Editing a minibinder against a DUF6455 domain protein

A tryptophan, the only one in the target, marks one edge of a binding site that also holds exposed methionines, small hydrophobic side chains and several acidic residues. The target is a DUF6455 domain-containing protein from Paracoccaceae, and the binder has 74 residues. Every structure and outcome here comes from computer prediction, not from an experiment.

Target sequence: MMERFLRMFRLSRDLHEINALSDAELADMGVTRTEALQLVALPDEVPARVAEMARLFGLSMAELMADRRVWHEVLGRCNGCTDPGTCHRFMAREEPGASVDTATLTFCPNRATFDELAQGVRG

Starting binder: SLRIFIKLIRKVIRHIPPSPPQEEFFREVEEIARSRLSEEEQFRRLREVRDKVQEYFARNGMSGDYFPAGAARQ

Computed backbone of the complex, before any changes:
């Protein structure tokens, strides 16, 4: 309860500060306003959760992050997930080295994207 | 703002898997943040860390620019 309130307060402060910066100041940091807002809004656990789920599909971080637009879409889908509890419980029960039928991971909004990336086929 | 820049860099560093390079980037950012250097000098050093992180991603095939190349080349 306290932690959720502090997180919301810090996010609100960060959003306000970013919107008070000029485009030139943000460019000096190397980001657009949209990118800055997306970065601060993304909980720290989301990149790690995406990486762990992608590993089940056999993806390396290099494969997962090869296309910046796809990577950001994957992060956004995971952040917007309506059932992160199912994902968390599944991760807590997975055995090391055990094969997983990725078709059963229907709770994950990124399943189709991970499947496509893992096949490495677009042509 | 210096505070926002520090936060943005840390958010990007979290995309690197836990590893000695990731730990080194976090330490470098923390040293700059806790220094008694002027804000202008802290900002300058943080831009150097940003460039190192971008180079790390490029060397390891981990996506394109997290920081737009045009903005970083000024």
């Amino acid at each position: 309860m306290m932690e959720r309130f502090l997180r919301m307060f810090r996010l609100s402060r960060d959003l306000h500060e970013i919107n008070a910066l000029s485009d030139a100041e943000l460019a000096d940091m190397g980001v657009t306003r949209t990118e800055a807002l997306q970065l601060v809004a993304l909980p720290d656990e989301v990149p790690a959760r995406v990486a762990e789920m992608a590993r089940l599909f056999g993806l390396s971080m290099a494969e997962l992050m090869a296309d910046r637009r796809v990577w950001h879409e994957v992060l956004g889908r995971c952040n917007g997930c309506t059932d992160p509890g199912t994902c968390h419980r599944f991760m807590a029960r997975e055995e090391p080295g055990a094969s997983v039928d990725t078709a059963t991971l229907t709770f994950c909004p990124n399943r189709a994207t991970f499947d496509e990336l893992a096949q490495g086929v677009r042509g | 703002s210096l505070r926002i820049f520090i936060k943005l860099i840390r958010k990007v560093i979290r995309h690197i898997p836990p590893s000695p390079p990731q730990e080194e980037f976090f330490r470098e950012v923390e040293e700059i943040a806790r220094s008694r250097l002027s804000e202008e000098e802290q900002f300058r050093r943080l831009r150097e860390v940003r460039d190192k992180v971008q180079e790390y991603f490029a060397r390891n095939g981990m996506s394109g620019d997290y920081f737009p190349a045009g903005a970083a080349r000024q």

The binder's first helix lies along target D14, L39 and D44, with binder H15 hydrogen-bonding to the tryptophan, W71. Its third helix and the following loop reach target M29 and M65. Each step edits the parent, the best design so far.

Step 1. A72L is predicted to be tolerated. Neither alanine nor leucine at this binder loop position keeps a steady contact with the target, so the added bulk seems to have nothing to grip. The parent is unchanged.

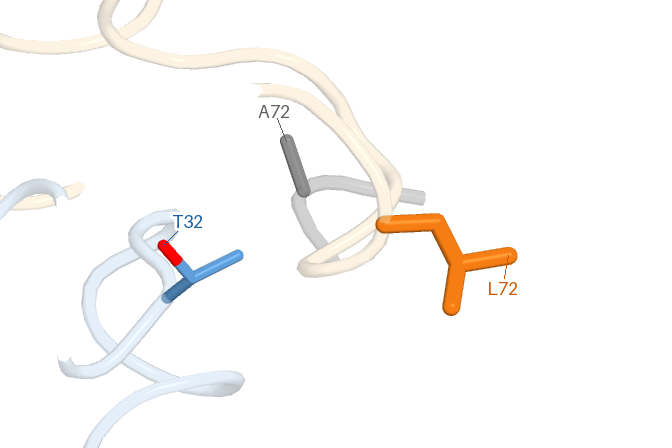
A72L near target T32, with the old side chain gray, the new one orange and target residues blue. The close-ups each come from a single predicted structure, whose polar contacts are dashed; the text counts only contacts that most of the models share.

Step 2. R50Y+S63E is expected to be a weaker binder. R50, in the third helix, hydrogen-bonds to the backbone of target D28 and M29, whereas tyrosine only grazes M29, G30 and V31. In the loop, glutamate loses the backbone bond that S63 makes with target M65. Either loss could be responsible, and both edits are dropped.

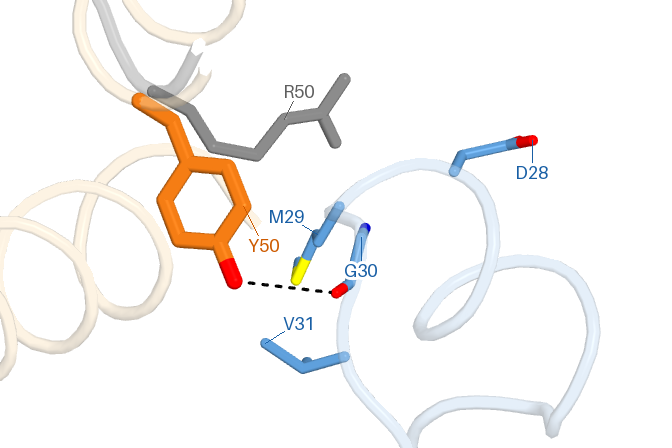
R50Y with target D28, M29, G30 and V31.

Step 3. D65A is predicted to be advantageous. This loop residue keeps its backbone hydrogen bond to target R68, while binder Y66 shifts from target W71 to E35. The acidic side chain appears dispensable, though the contacts do not explain the gain. This becomes the parent.

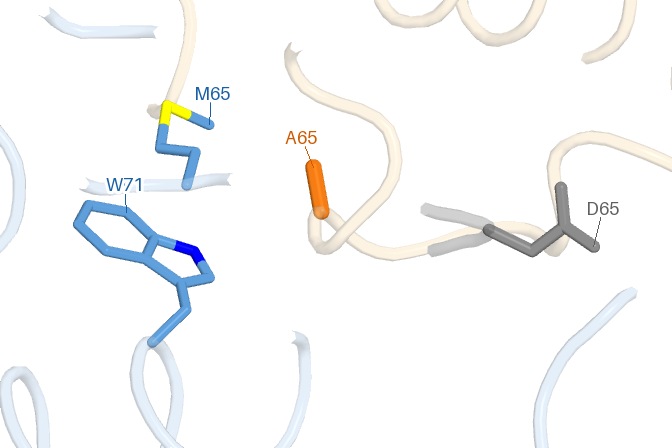
D65A with target M65 and W71.

Step 4. R14Q+Q54N has no clear predicted effect. In the first helix, glutamine still rests against target D44 but cannot form arginine's salt bridge, which suggests that this bridge is not essential. Position 54, in the third helix, has no lasting contact before or after. Neither edit is kept.

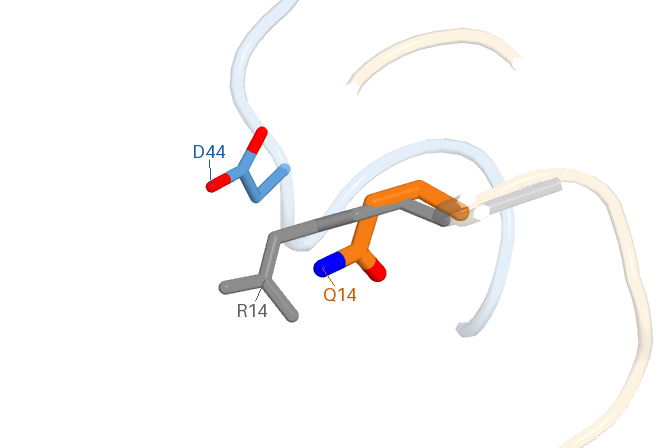
R14Q beside target D44.

Step 5. F43S+F67R is predicted to stabilize the complex. Serine in the third helix gives up F43's contact with target M29, which binder I4 now touches. In the loop, arginine leaves F67's place on target G30 and V31 and lies against target R68, despite their like charges. Binder R50 takes over from R47 in the salt bridge to target D28. The rearrangement may help, but neither edit can be credited alone. Both are carried forward.

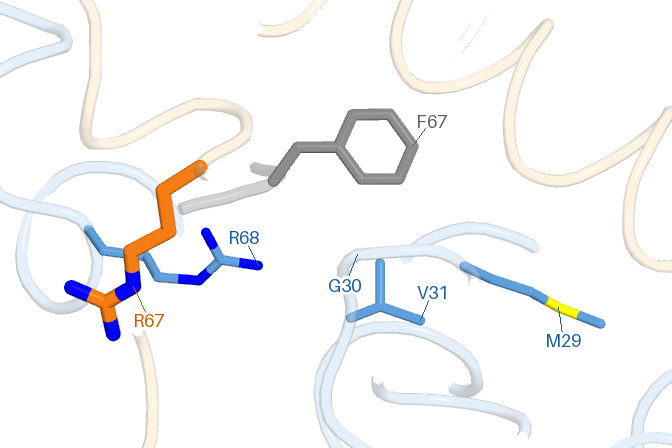
F67R with target M29, G30, V31 and R68.

Step 6. For R3Q+K7R, the predicted effect is negative. Both residues sit in the first helix. R3 forms salt bridges with target D14 and E17, and glutamine loses them. R7 reaches both acids, but approaches the positive target R13 and loses lysine's contact with V40. Moving the arginine one turn along apparently does not compensate, so the parent stays.

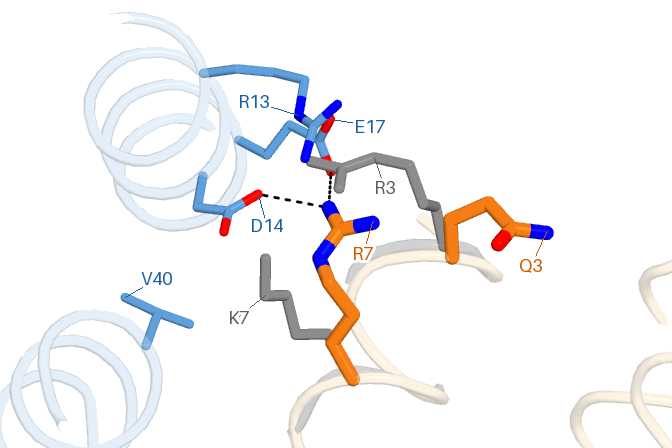
R3Q+K7R with target R13, D14, E17 and V40.

Step 7. Y66F gives a predicted loss. The loop tyrosine hydrogen-bonds to the backbone of target M29 and contacts M29 and G30. Phenylalanine, lacking the hydroxyl, settles on G30 and V31 instead. The missing bond is a plausible cost in this parent, which is retained.

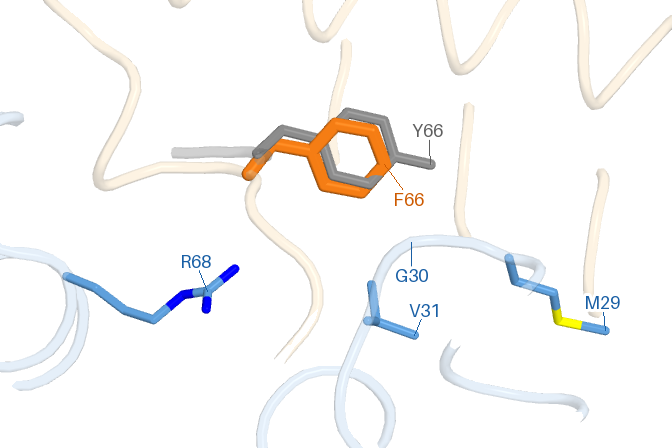
Y66F with target M29, G30, V31 and R68.

Step 8. R50E is predicted to be severely damaging. Arginine forms a salt bridge and a backbone hydrogen bond with target D28 and leans on M29. The variant cannot be placed reliably, so its contacts are unknown, but glutamate would probably be repelled by D28. The edit is discarded.

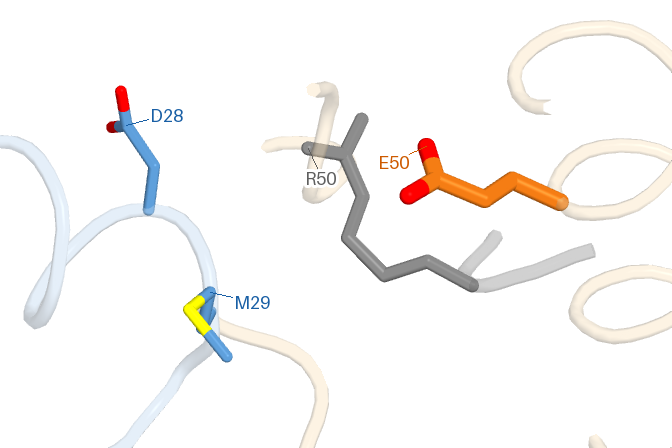
R50E with target D28 and M29.

Step 9. R50F+G64A is predicted to destabilize the complex. Phenylalanine lies on target G30 and V31 but cannot replace arginine's polar bonds to D28. In the loop, G64 makes backbone bonds with target M65 and A66, while alanine only brushes M65 and W71. The two costs cannot be separated, and neither edit is kept.

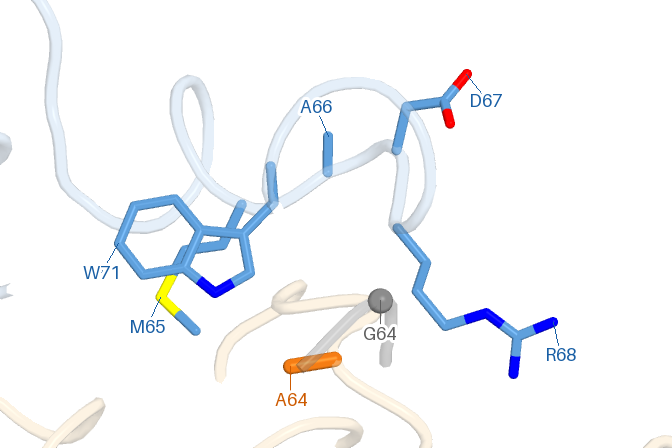
G64A with target M65, A66, D67, R68 and W71.

Step 10. A65V+Y66F is expected to be a stronger binder. Position 65 trades contact with target M65 for a backbone hydrogen bond to R68, and F66 again moves onto target G30 and V31. Since Y66F alone is unfavorable in the same parent, valine makes the difference, at least alongside F66. Its branched side chain may restrain the loop in a shape that suits the ring. The pair becomes the parent.

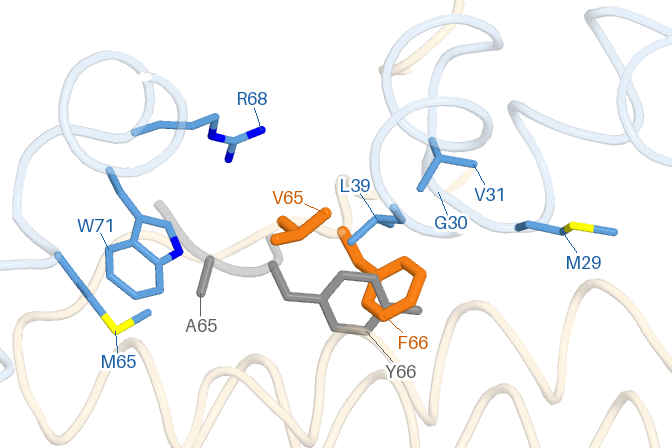
A65V+Y66F with target M29, G30, V31, L39, M65, R68 and W71.

Step 11. R3A brings a large predicted loss. Alanine reaches neither target D14 nor E17. As in step 6, removing this arginine is unfavorable, suggesting that its salt bridges outweigh any repulsion from target R13. R3 stays.

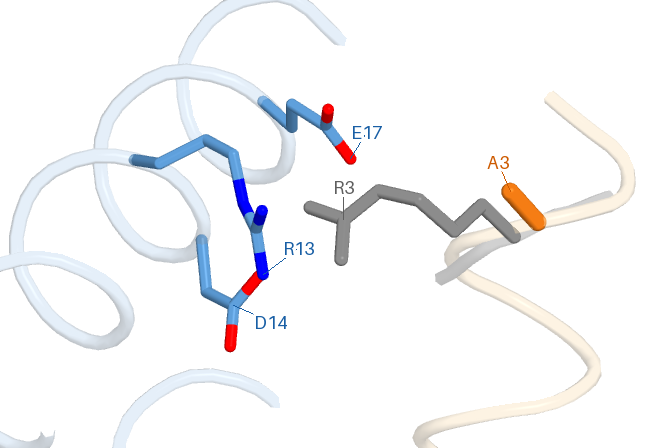
R3A with target R13, D14 and E17.

Step 12. V12M is expected to be a much weaker binder. Valine in the first helix sits against target L39, while the longer methionine reaches V31 instead. Binder I4, K7 and K11 also lose contacts, so the extra length may disturb how the helix is seated. The parent is retained.

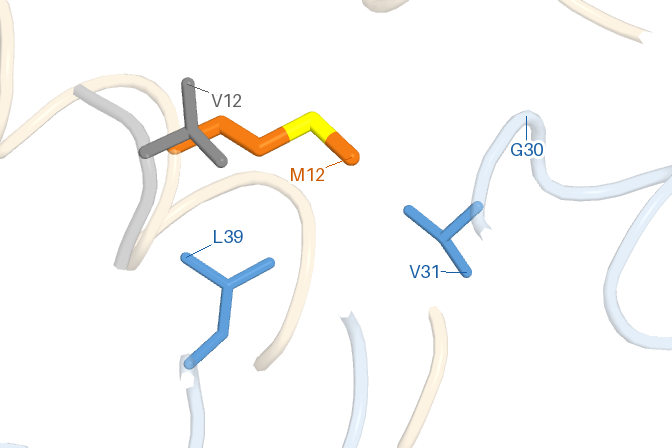
V12M with target G30, V31 and L39.

Step 13. For L8D+K11R, the predicted effect is strongly negative. In the parent's first helix, L8 nestles against target A36 and L39. K11 lies across L39 and V40, bonds to the L42 backbone and pairs with D44. No trustworthy arrangement emerges for the variant. Placing a charge on a hydrophobic patch is the likelier cause, although K11R may contribute. Both edits are dropped.

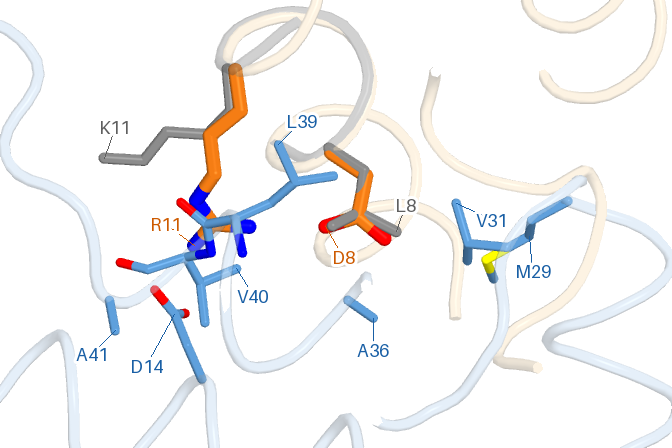
L8D+K11R laid onto the parent's pose, with target D14, M29, V31, A36, L39, V40 and A41.

Step 14. F66L is predicted to be damaging. The loop phenylalanine covers target G30 and V31, which leucine scarcely reaches. A flat ring probably suits the backbone exposed at glycine better than a shorter, branched chain does. F66 stays.

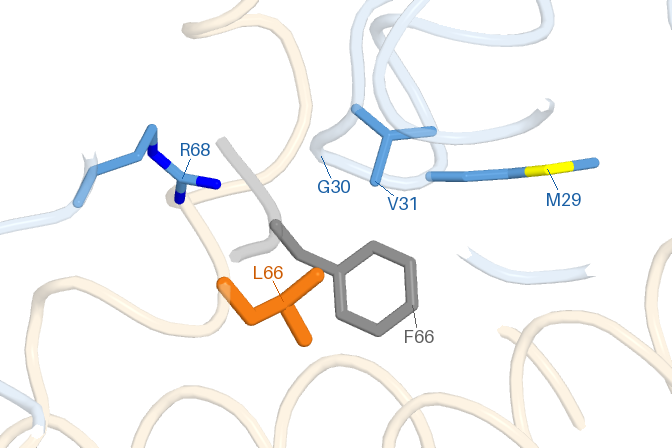
F66L with target M29, G30, V31 and R68.

Step 15. G64W is predicted to destabilize the complex. Tryptophan contacts target E35, L39, R68 and H72, but loses glycine's backbone hydrogen bond to R68. Together with step 9, this suggests that the loop benefits from glycine's flexibility more than from added surface. The edit is not kept.

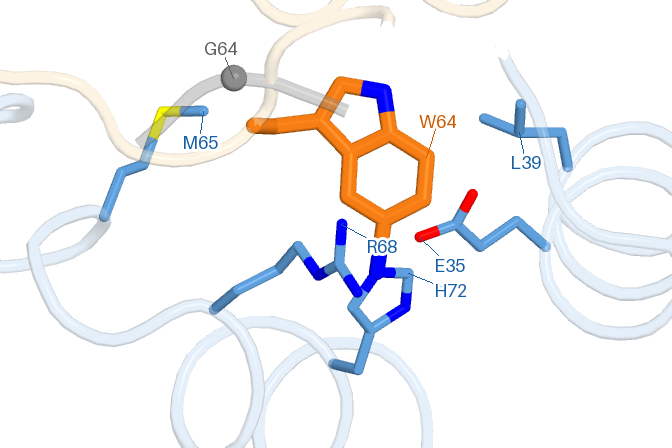
G64W with target E35, L39, M65, R68 and H72.

Step 16. L8F+A69S is expected to be a far weaker binder. F8 keeps leucine's contacts with target A36 and L39 and extends to I18, L26, M29, V31 and V40. In the loop, serine loses alanine's faint touch on target A27 and D28. The ring may crowd the helix, since binder K11 leaves target V40, but the edits are not tested apart. The parent stays.

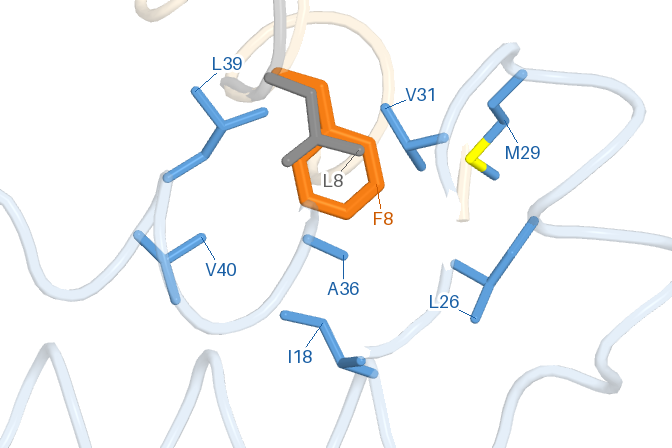
L8F with target I18, L26, M29, V31, A36, L39 and V40.

Step 17. R73W gives a predicted loss. Near the binder's end, arginine rests on target A27, while tryptophan finds no stable partner. Binder F57 and S63 also lose their hold on target M65, so the cost may reflect a wider shift in the loop. The edit is discarded.

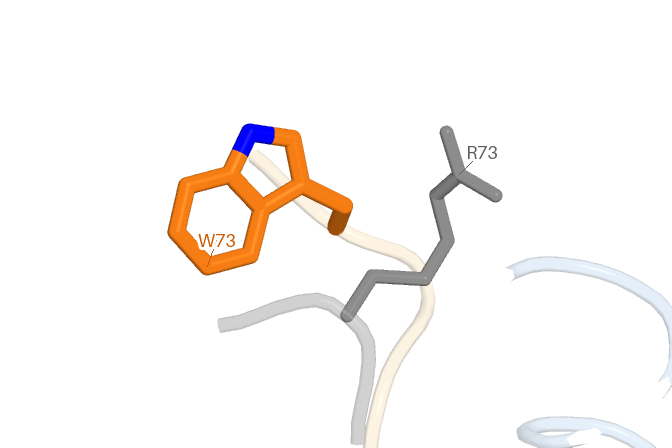
R73W, with no target residue close enough to be drawn.

The best design comes from step 10 and carries F43S+D65V+Y66F+F67R. It is predicted to be a much stronger binder than the start, with a confidently modelled interface in which binder R67 forms a salt bridge with target E35 and a backbone bond with G30.

Final binder: SLRIFIKLIRKVIRHIPPSPPQEEFFREVEEIARSRLSEEEQSRRLREVRDKVQEYFARNGMSGVFRPAGAARQ

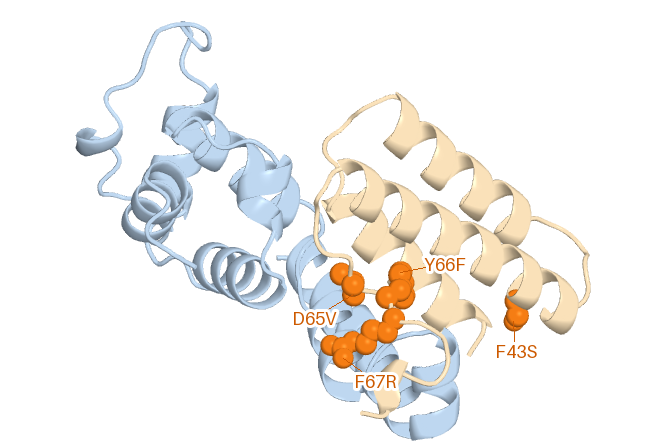
The final complex, with the target pale blue, the binder pale orange and the side chains that differ from the start as orange spheres.

Against this target, the predictions favor positive side chains facing its acids: binder R3 at target D14 and E17, and R50 at the D28 and M29 backbone. Binder K7 and K11 also pair with target D14 and D44, though neither is tested alone, while the charge on binder R14 appears optional. Between these polar contacts, the hydrophobic patch around target L39 suits moderately sized aliphatic residues, binder L8 and V12.

In the binder loop, the predictions favor glycine at 64 and valine at 65, both bonding through the backbone to target R68, with an aromatic ring at 66 over target G30 and V31. Serine at 43 and arginine at 67 are favored as a pair. They disfavor removing R3, making position 50 acidic or aromatic, lengthening V12, and replacing R73 with tryptophan, and probably a charge or a ring at position 8. Larger side chains can touch more of this target and still lower the predicted affinity.